The starting design was an antibody Fv of 232 residues, a VH and a VL, placed against acyl carrier protein from an unclassified Pseudoclavibacter; the sequence used may be one domain of that protein. Acyl carrier proteins are small helical proteins that carry growing acyl chains during fatty acid synthesis. Structures and binding changes alike were computed, and no measurement has confirmed either.

Target, acyl carrier protein: MTQATRSAIQASLIELVQDEFLDGDEELTHETPLLEWGVLKSIELTRLVNFIETEYRVRVPAEAVIAENMRDINAISSLVENLLAVPASK

Starting design, VH and VL: VH: QVQLQQSGAELARPGASVKLSCKASGYDFDKGWMNWVKQRTGQGLEWIGEIKARDDLIYYNEKFKGKATLTADKSSSTAYMQLSSLTSEDSAVYFCTRPPAGKGMTGNGLTYWGQGTLVTVSA VL: QAVVTQESALTTSPGETVTLTCRSSTGAVGDDYIANWVQEKPDHLFTGLIGGTSKRAPGVPARFSGSLIGDKAALTITGAQTEDEAIYFCALRRSRTLVFGGGTKLTVL

A model of the two together, with the target as the first chain:
């Protein structure tokens, strides 16, 4: 067992957003528009990047912190999967 | 209160395998990285690898690939390390260690340590 | 693989401030590496002090602090106490790899 599953990644990210960025009572899905609704501002994005790097032992390049990758849990999960597929050279 | 309880000492012959365990209590086992560390007498510490049970992620120090196999059982909150094809170079004390887990405190440091398991290969 | 280097030994006195350092042969701490600090007392009693280069572990006394000095990680003990006599290891993390230094024996006289 050496690979994170998509569903495990999504569950971890939903938990982070609900517990740390929201009041905890809001229903959140992988399609909730986090950027559009203002859930992810600069502080939240910094925390999110740090969470990803620590939870998955990956590096998130600065150029990856763009709207295409950060708009919702689905997009963020795809970014994490892509980073996990890259060999740990950096 | 977080505790890591490791299995008892192992005495093994060259060529055999042993499986060490590390049972966690006091917080959520599967959300953090469990690390394994080797200490031989008169030598420093060597990082063997780490496992994160929630995400099925396992990373090894290249030196220990093929030597160590990390597994975990979420239902018993227990991490395991199997050492295979034992030689005298594997005689050491082995520790499990992990960072704290919980909201805002994930993934950093080697905070909590087990008491160590002595493995002795042939005498 | 990187070689992680620490002072082999340091001596201090109660009440003094002492700084231990940790460097990598292949990069700068802070840019390429995240530092962790661990204390070993007799009979294999290990306690984590610092993670994420500067974040004190729960329950660790405030006299222990982690920082960067140039390209090295530093562990500073402000107002050393006799019970701080121990071996201190740093561990440098780069992504999926963690490497221990050789440890610093701190004597408090």

Residues are numbered sequentially along each chain. In the modelled complex, the VH covered a helical stretch of the target ending in Thr54, Glu55 and Tyr56, together with the loop residues that follow, Arg57 to Arg59. VH Trp33 hydrogen-bonded to the backbone of target Thr54 and Glu55 and packed over Glu55, Tyr56 and Arg57. VH Lys52 formed a salt bridge with target Glu55, VH Glu50 one with target Arg57, and VH Lys31 and Arg54 both paired with target Glu15. VH Leu57 and Tyr59 lay against target Tyr56 and Arg57 respectively, while CDR-H3 reached target Asp19, Glu20 and Arg57. The VL contributed mainly CDR-L3, whose Arg93, Ser95 and Arg96 gathered around target Arg57 and the C-terminal segment, with CDR-L1 near target Arg59.

The first design carried the replacement Asp32 to Glu in CDR-L1 of the VL. Asp32 had offered a backbone hydrogen bond to target Arg59. Predicted binding was unchanged, and the starting design remained the running best. Glu32 had no steady contact with the target, and the neighbouring backbone bond from VL Asp31 to Arg59 was lost as well. These bonds at the edge of the interface probably contributed little.

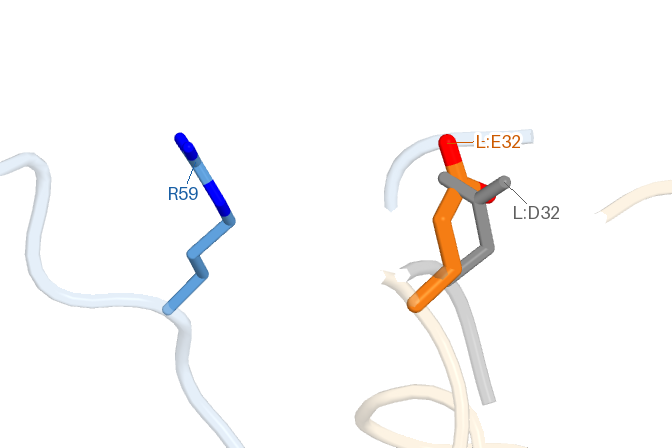
VL Asp32 to Glu near target Arg59, with the old side chain in gray, the new one in orange and the target residue in blue. Each close-up shows one of several predicted models, with close polar atoms joined by dashes; the text counts only contacts that most of the models share.

The next design changed VL Arg93 to Pro in CDR-L3. The arginine packed against target Arg57, although the two positive charges sat close together. This design was a far poorer predicted binder, and the replacement was not kept. The model no longer placed the antibody on the target with any confidence, so no new contacts can be described. A likely reason is that proline is short and rigid, and so both removes the packing and restricts the loop.

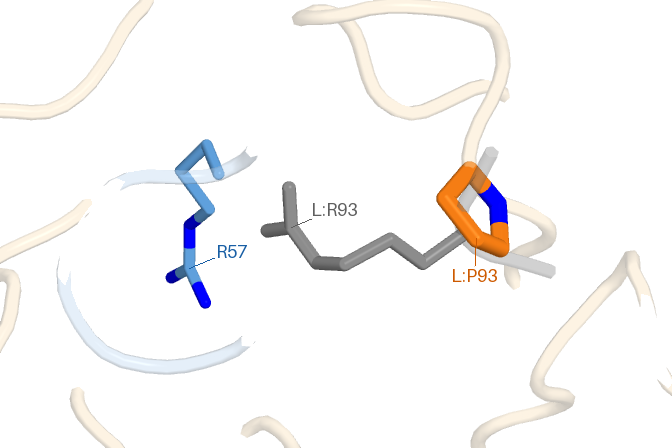
VL Arg93 to Pro beside target Arg57.

In CDR-H2, VH Arg54 was replaced by Asp. Arg54 had hydrogen-bonded to target Ser12 and formed a salt bridge with target Glu15, so this replacement reversed the charge facing an acidic residue. It was nevertheless predicted to be neutral, and the running best stayed as it was. Asp54 made only slight contact with target Ala8 and Ser12. VH Lys31 kept its own salt bridge to Glu15, which may have softened the loss.

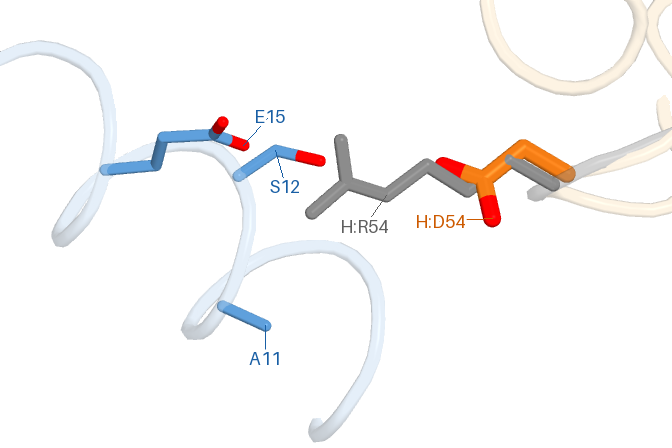
VH Arg54 to Asp near target Ala11, Ser12 and Glu15.

Also in CDR-H2, VH Tyr59 was replaced by Trp. The tyrosine side chain had hydrogen-bonded to the backbone of target Tyr56 and packed on target Arg57. The design came out level with the running best in the prediction and was not carried forward. Trp59 gave up the hydrogen bond but still packed on Arg57 and added contact with target Leu84. One large aromatic ring seems to have stood in adequately for another.

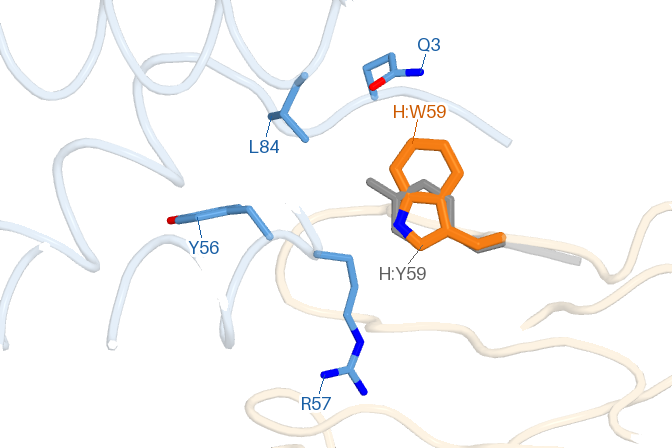
VH Tyr59 to Trp near target Gln3, Tyr56, Arg57 and Leu84.

VH Ile58, at the margin of CDR-H2, had no steady contact with the target. One design replaced it with Phe. Predicted binding did not change, and the starting design was retained. Phe58 now packed on target Met1 and Thr2, at the N-terminus. The extra contact brought no predicted gain, perhaps because a chain end offers a poorly defined surface.

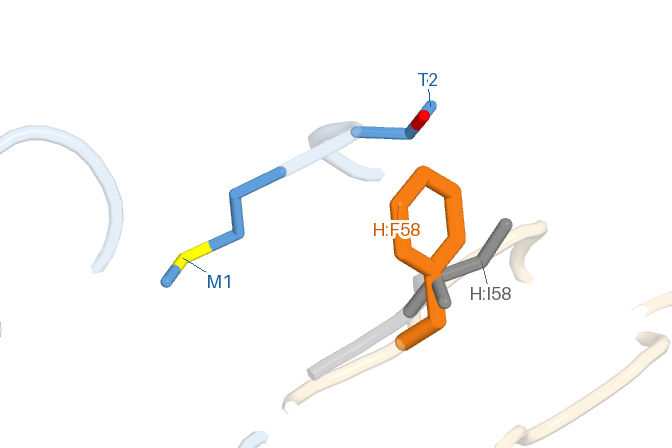
VH Ile58 to Phe near target Met1 and Thr2.

A second design at this position replaced VH Ile58 with His, exchanging a greasy side chain for a polar aromatic one. This too was predicted to be neutral, and the running best was unaltered. Like the isoleucine, His58 found no steady partner on the target. With Phe and His giving the same result, the position appears tolerant.

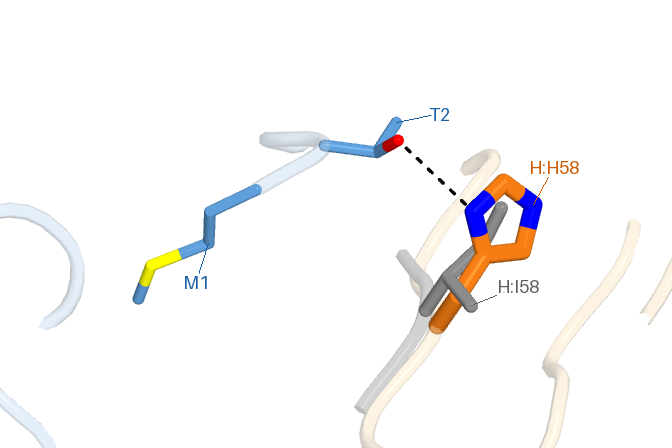
VH Ile58 to His near target Met1 and Thr2.

In CDR-L3, VL Arg94 was replaced by Leu. The arginine had been close to target Arg59, a pairing of like charges. The design was neither ahead nor behind in the prediction, so the replacement was left out. Leu94 only grazed target Lys90. Removing the repulsion brought no predicted benefit, possibly because both side chains could already turn away into solvent.

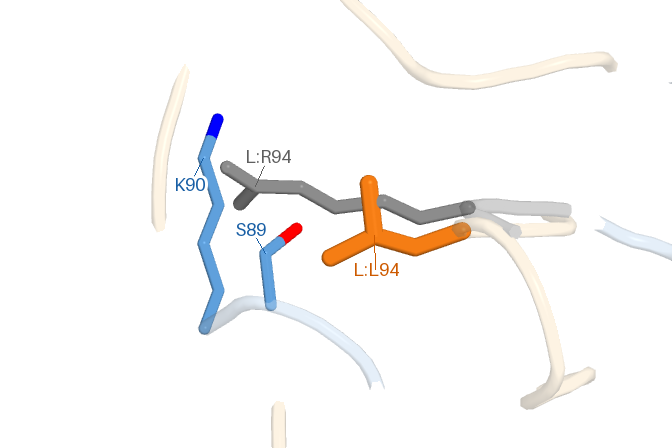
VL Arg94 to Leu near target Ser89 and Lys90.

VL Tyr33 in CDR-L1, which made slight contact with target Arg59, was replaced by Ile. Predicted binding was again unchanged, and the starting design was still the one to build on. Ile33 had no steady contact, and the backbone bonds from VL Asp31 and Asp32 to Arg59 were missing too. That the prediction held without them suggests that this corner of the VL carries little of the interface.

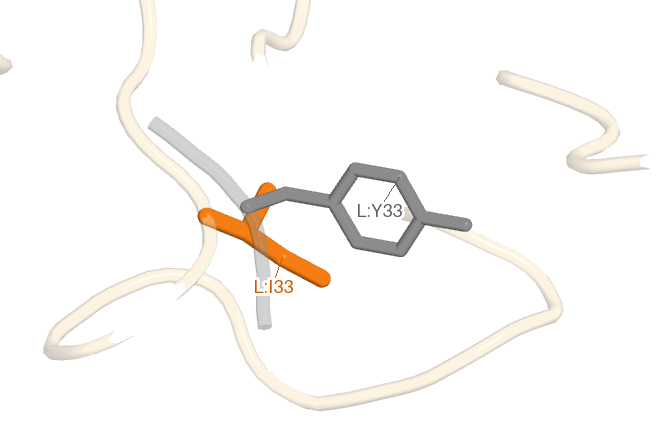
VL Tyr33 to Ile, with no target residue close enough to be drawn.

Back in CDR-H2, VH Asp55 was replaced by His. The aspartate had been close to target Glu55, placing two negative charges together. This design was predicted to bind better than the starting design, and it became the running best. His55 packed on target Ala4, Ala8, Glu55 and Tyr56 and hydrogen-bonded to target Ser12, Glu55 and Tyr56, with a further backbone bond to Ala4. The likely reason is the exchange of a repelling charge for a polar ring that can both pack and hydrogen-bond.

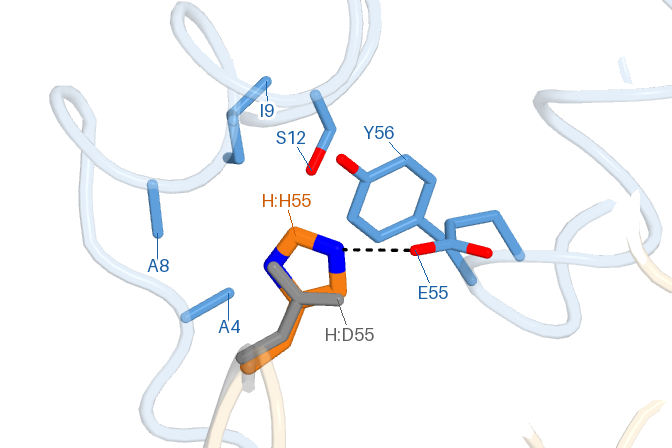
VH Asp55 to His among target Ala4, Ala8, Ile9, Ser12, Glu55 and Tyr56.

With His55 in place, VH Gly102 in CDR-H3 was replaced by Glu. The glycine had made no steady contact with the target. The replacement was predicted to be beneficial, and the design carrying both His55 and Glu102 became the running best. Glu102 also made no steady contact, and nothing else at the interface changed. The contacts therefore do not explain the gain.

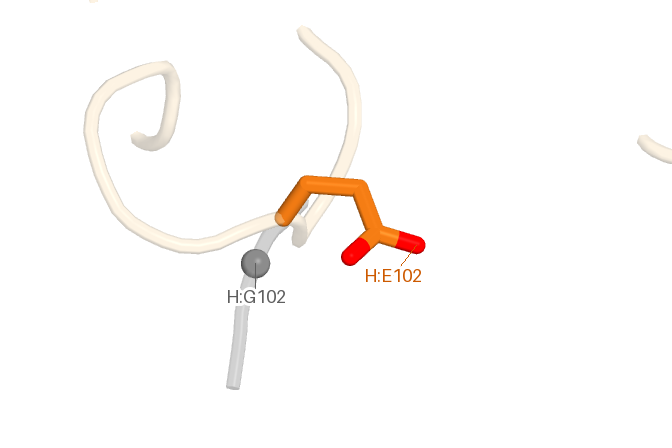
VH Gly102 to Glu, with no target residue close enough to be drawn.

Further along CDR-H3, VH Thr111 was replaced by Val, a side chain of similar size without the hydroxyl. Thr111 had not touched the target steadily. The prediction showed no change, and the running best was kept. Val111 was equally remote from the target. Small shifts elsewhere, a bond gained by VL Arg96 to the backbone of target Val86 and one lost between VH His55 and target Ser12, had no visible net effect.

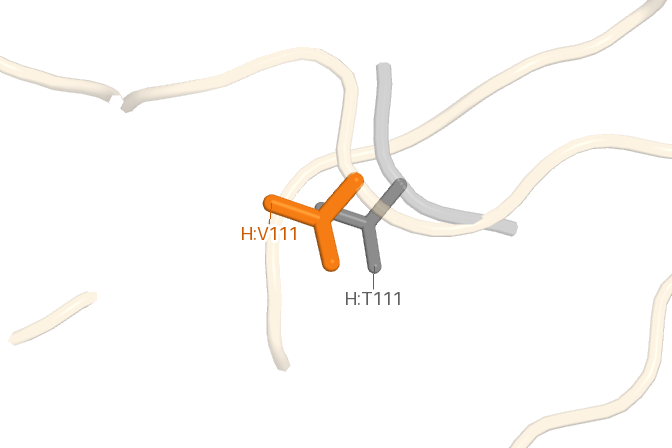
VH Thr111 to Val, with no target residue close enough to be drawn.

VH Asp56, next to His55 in CDR-H2, was replaced by Gln. In the running best, the backbone of Asp56 hydrogen-bonded to target Thr2. The new design was an equal predicted binder, and Asp56 was retained. Gln56 lost that bond and merely brushed target Gln3, while VH Trp33 and Lys103 gained hydrogen bonds to the backbone of target Glu55 and Asp19. These changes may have offset one another.

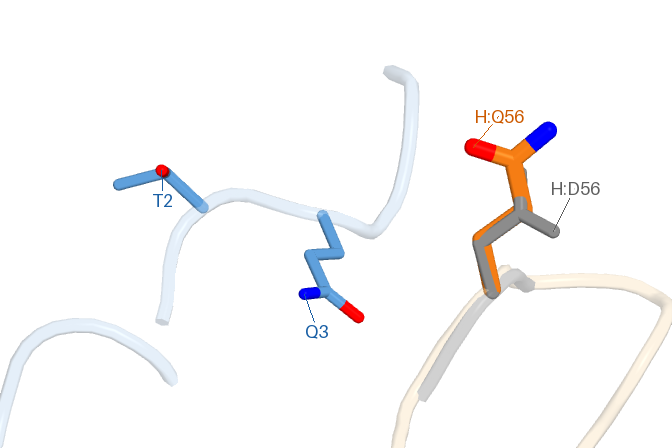
VH Asp56 to Gln near target Thr2 and Gln3.

VH Lys52, also in CDR-H2, was then replaced by His. The lysine had packed on target Glu55 and held it in a salt bridge. The design came out ahead in the prediction and became the running best, now with His52, His55 and Glu102. His52 still packed on Glu55 but hydrogen-bonded to it in place of the salt bridge, and VH Trp33 regained a hydrogen bond to the Glu55 backbone. A compact polar ring may suit this close contact better than a long, flexible charged chain.

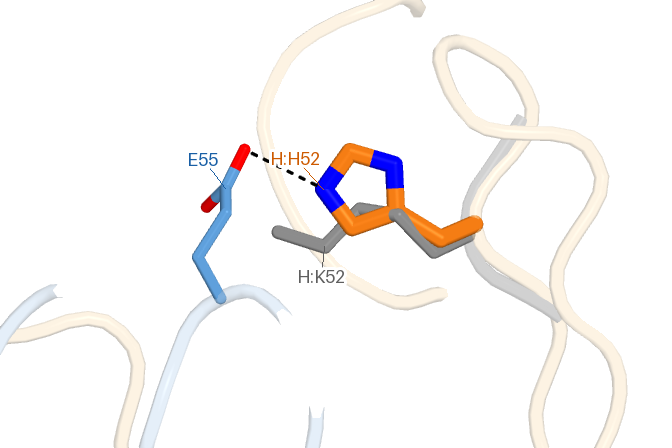
VH Lys52 to His facing target Glu55.

VH Tyr59 was examined again on this new background, first with Arg. The tyrosine still hydrogen-bonded to the backbone of target Tyr56 and packed on target Arg57. The design was a poorer predicted binder, and Tyr59 stayed. Arg59 preserved the hydrogen bond to Tyr56 but not the packing on Arg57, and VL Ser95 lost its bond to the Arg57 backbone. A second positive charge facing Arg57 is a poor substitute for an aromatic ring.

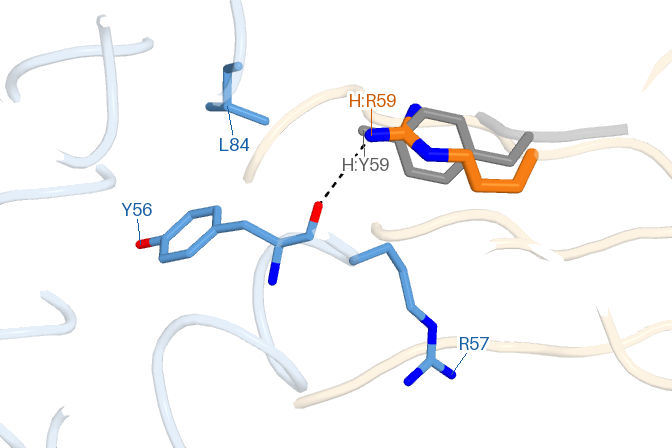
VH Tyr59 to Arg near target Tyr56, Arg57 and Leu84.

The same tyrosine was next replaced by Ala, which removes the ring and the hydroxyl together. Predicted binding was reduced, and the running best did not change. Ala59 had no steady contact with the target. The small side chain presumably cannot reach across to Arg57 or Tyr56.

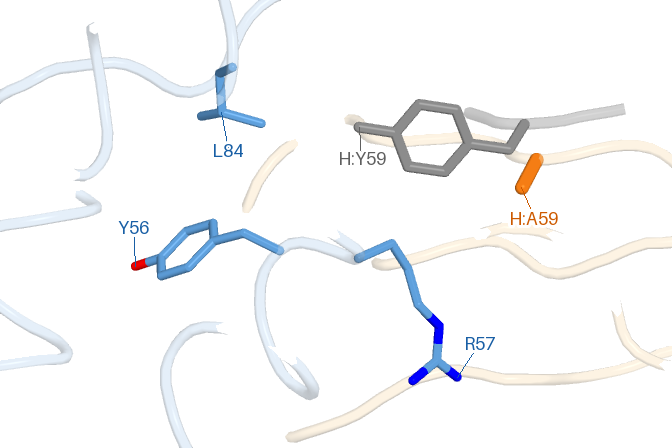
VH Tyr59 to Ala near target Tyr56, Arg57 and Leu84.

Finally, VH His52 was replaced by Leu. His52 had both packed on target Glu55 and hydrogen-bonded to it. The replacement was predicted to be deleterious, and His52 was kept. Leu52 still packed on Glu55 but could not hydrogen-bond, and although VH Lys31 gained a salt bridge with target Glu15, VH Leu57 lost its packing on target Leu84. The likely reason is that a greasy side chain leaves the charged Glu55 without a polar partner.

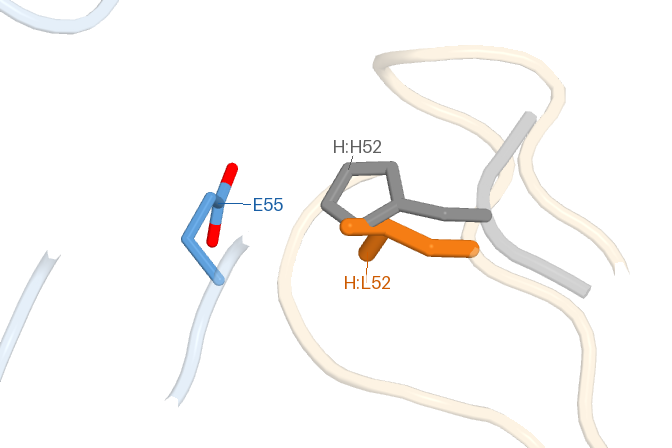
VH His52 to Leu facing target Glu55.

The overall best was thus the design with VH Lys52 to His, Asp55 to His and Gly102 to Glu, its VL unchanged from the start. It was predicted to bind far better than the starting design, and its interface was modelled with confidence.

Final design, VH and VL: VH: QVQLQQSGAELARPGASVKLSCKASGYDFDKGWMNWVKQRTGQGLEWIGEIHARHDLIYYNEKFKGKATLTADKSSSTAYMQLSSLTSEDSAVYFCTRPPAEKGMTGNGLTYWGQGTLVTVSA VL: QAVVTQESALTTSPGETVTLTCRSSTGAVGDDYIANWVQEKPDHLFTGLIGGTSKRAPGVPARFSGSLIGDKAALTITGAQTEDEAIYFCALRRSRTLVFGGGTKLTVL

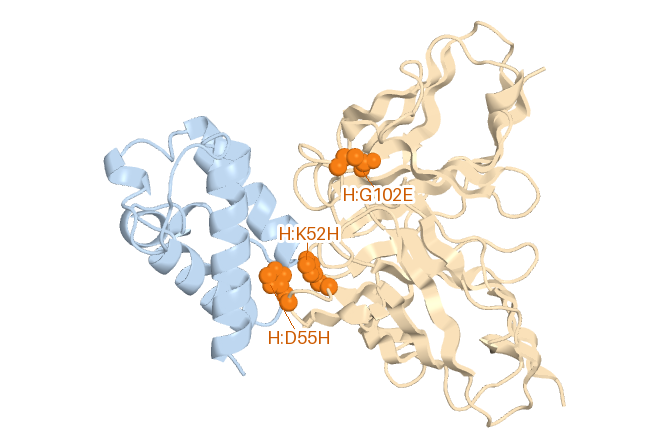
The whole final complex, with the target in pale blue, the binder in pale orange and the side chains that differ from the start as orange spheres.

Taken together, the predictions favor a binder that centres CDR-H2 on target Glu55, Tyr56 and Arg57. Opposite Glu55, VH positions 52 and 55 favor polar side chains that can pack and hydrogen-bond at once. Histidine served at both, whereas leucine at 52 and the original aspartate at 55 were predicted to be inferior. At VH 59, a large aromatic side chain is favored against Arg57: Tyr and Trp were equivalent on the starting background, while Arg and Ala were poorer on the later one. VL position 93 should not be proline; because only that replacement was tried, the need for arginine itself remains open. VH Trp33 and Glu50 and VL Ser95 and Arg96 kept contacts with this same patch in the final model, but were never varied, so their importance is inferred only from those contacts.

Other positions appear more permissive. VH 54, 56, 58 and 111 and VL 32, 33 and 94 accepted the replacements tried without predicted gain or loss, so added contact with the target's N-terminus or relief of a like charge near Arg59 should not be expected to help by itself. Glu at VH 102 is favored, though for no reason visible in the contacts. What to avoid is a negative charge at VH 55 beside Glu55, a purely greasy side chain at VH 52, and the loss of the aromatic ring at VH 59.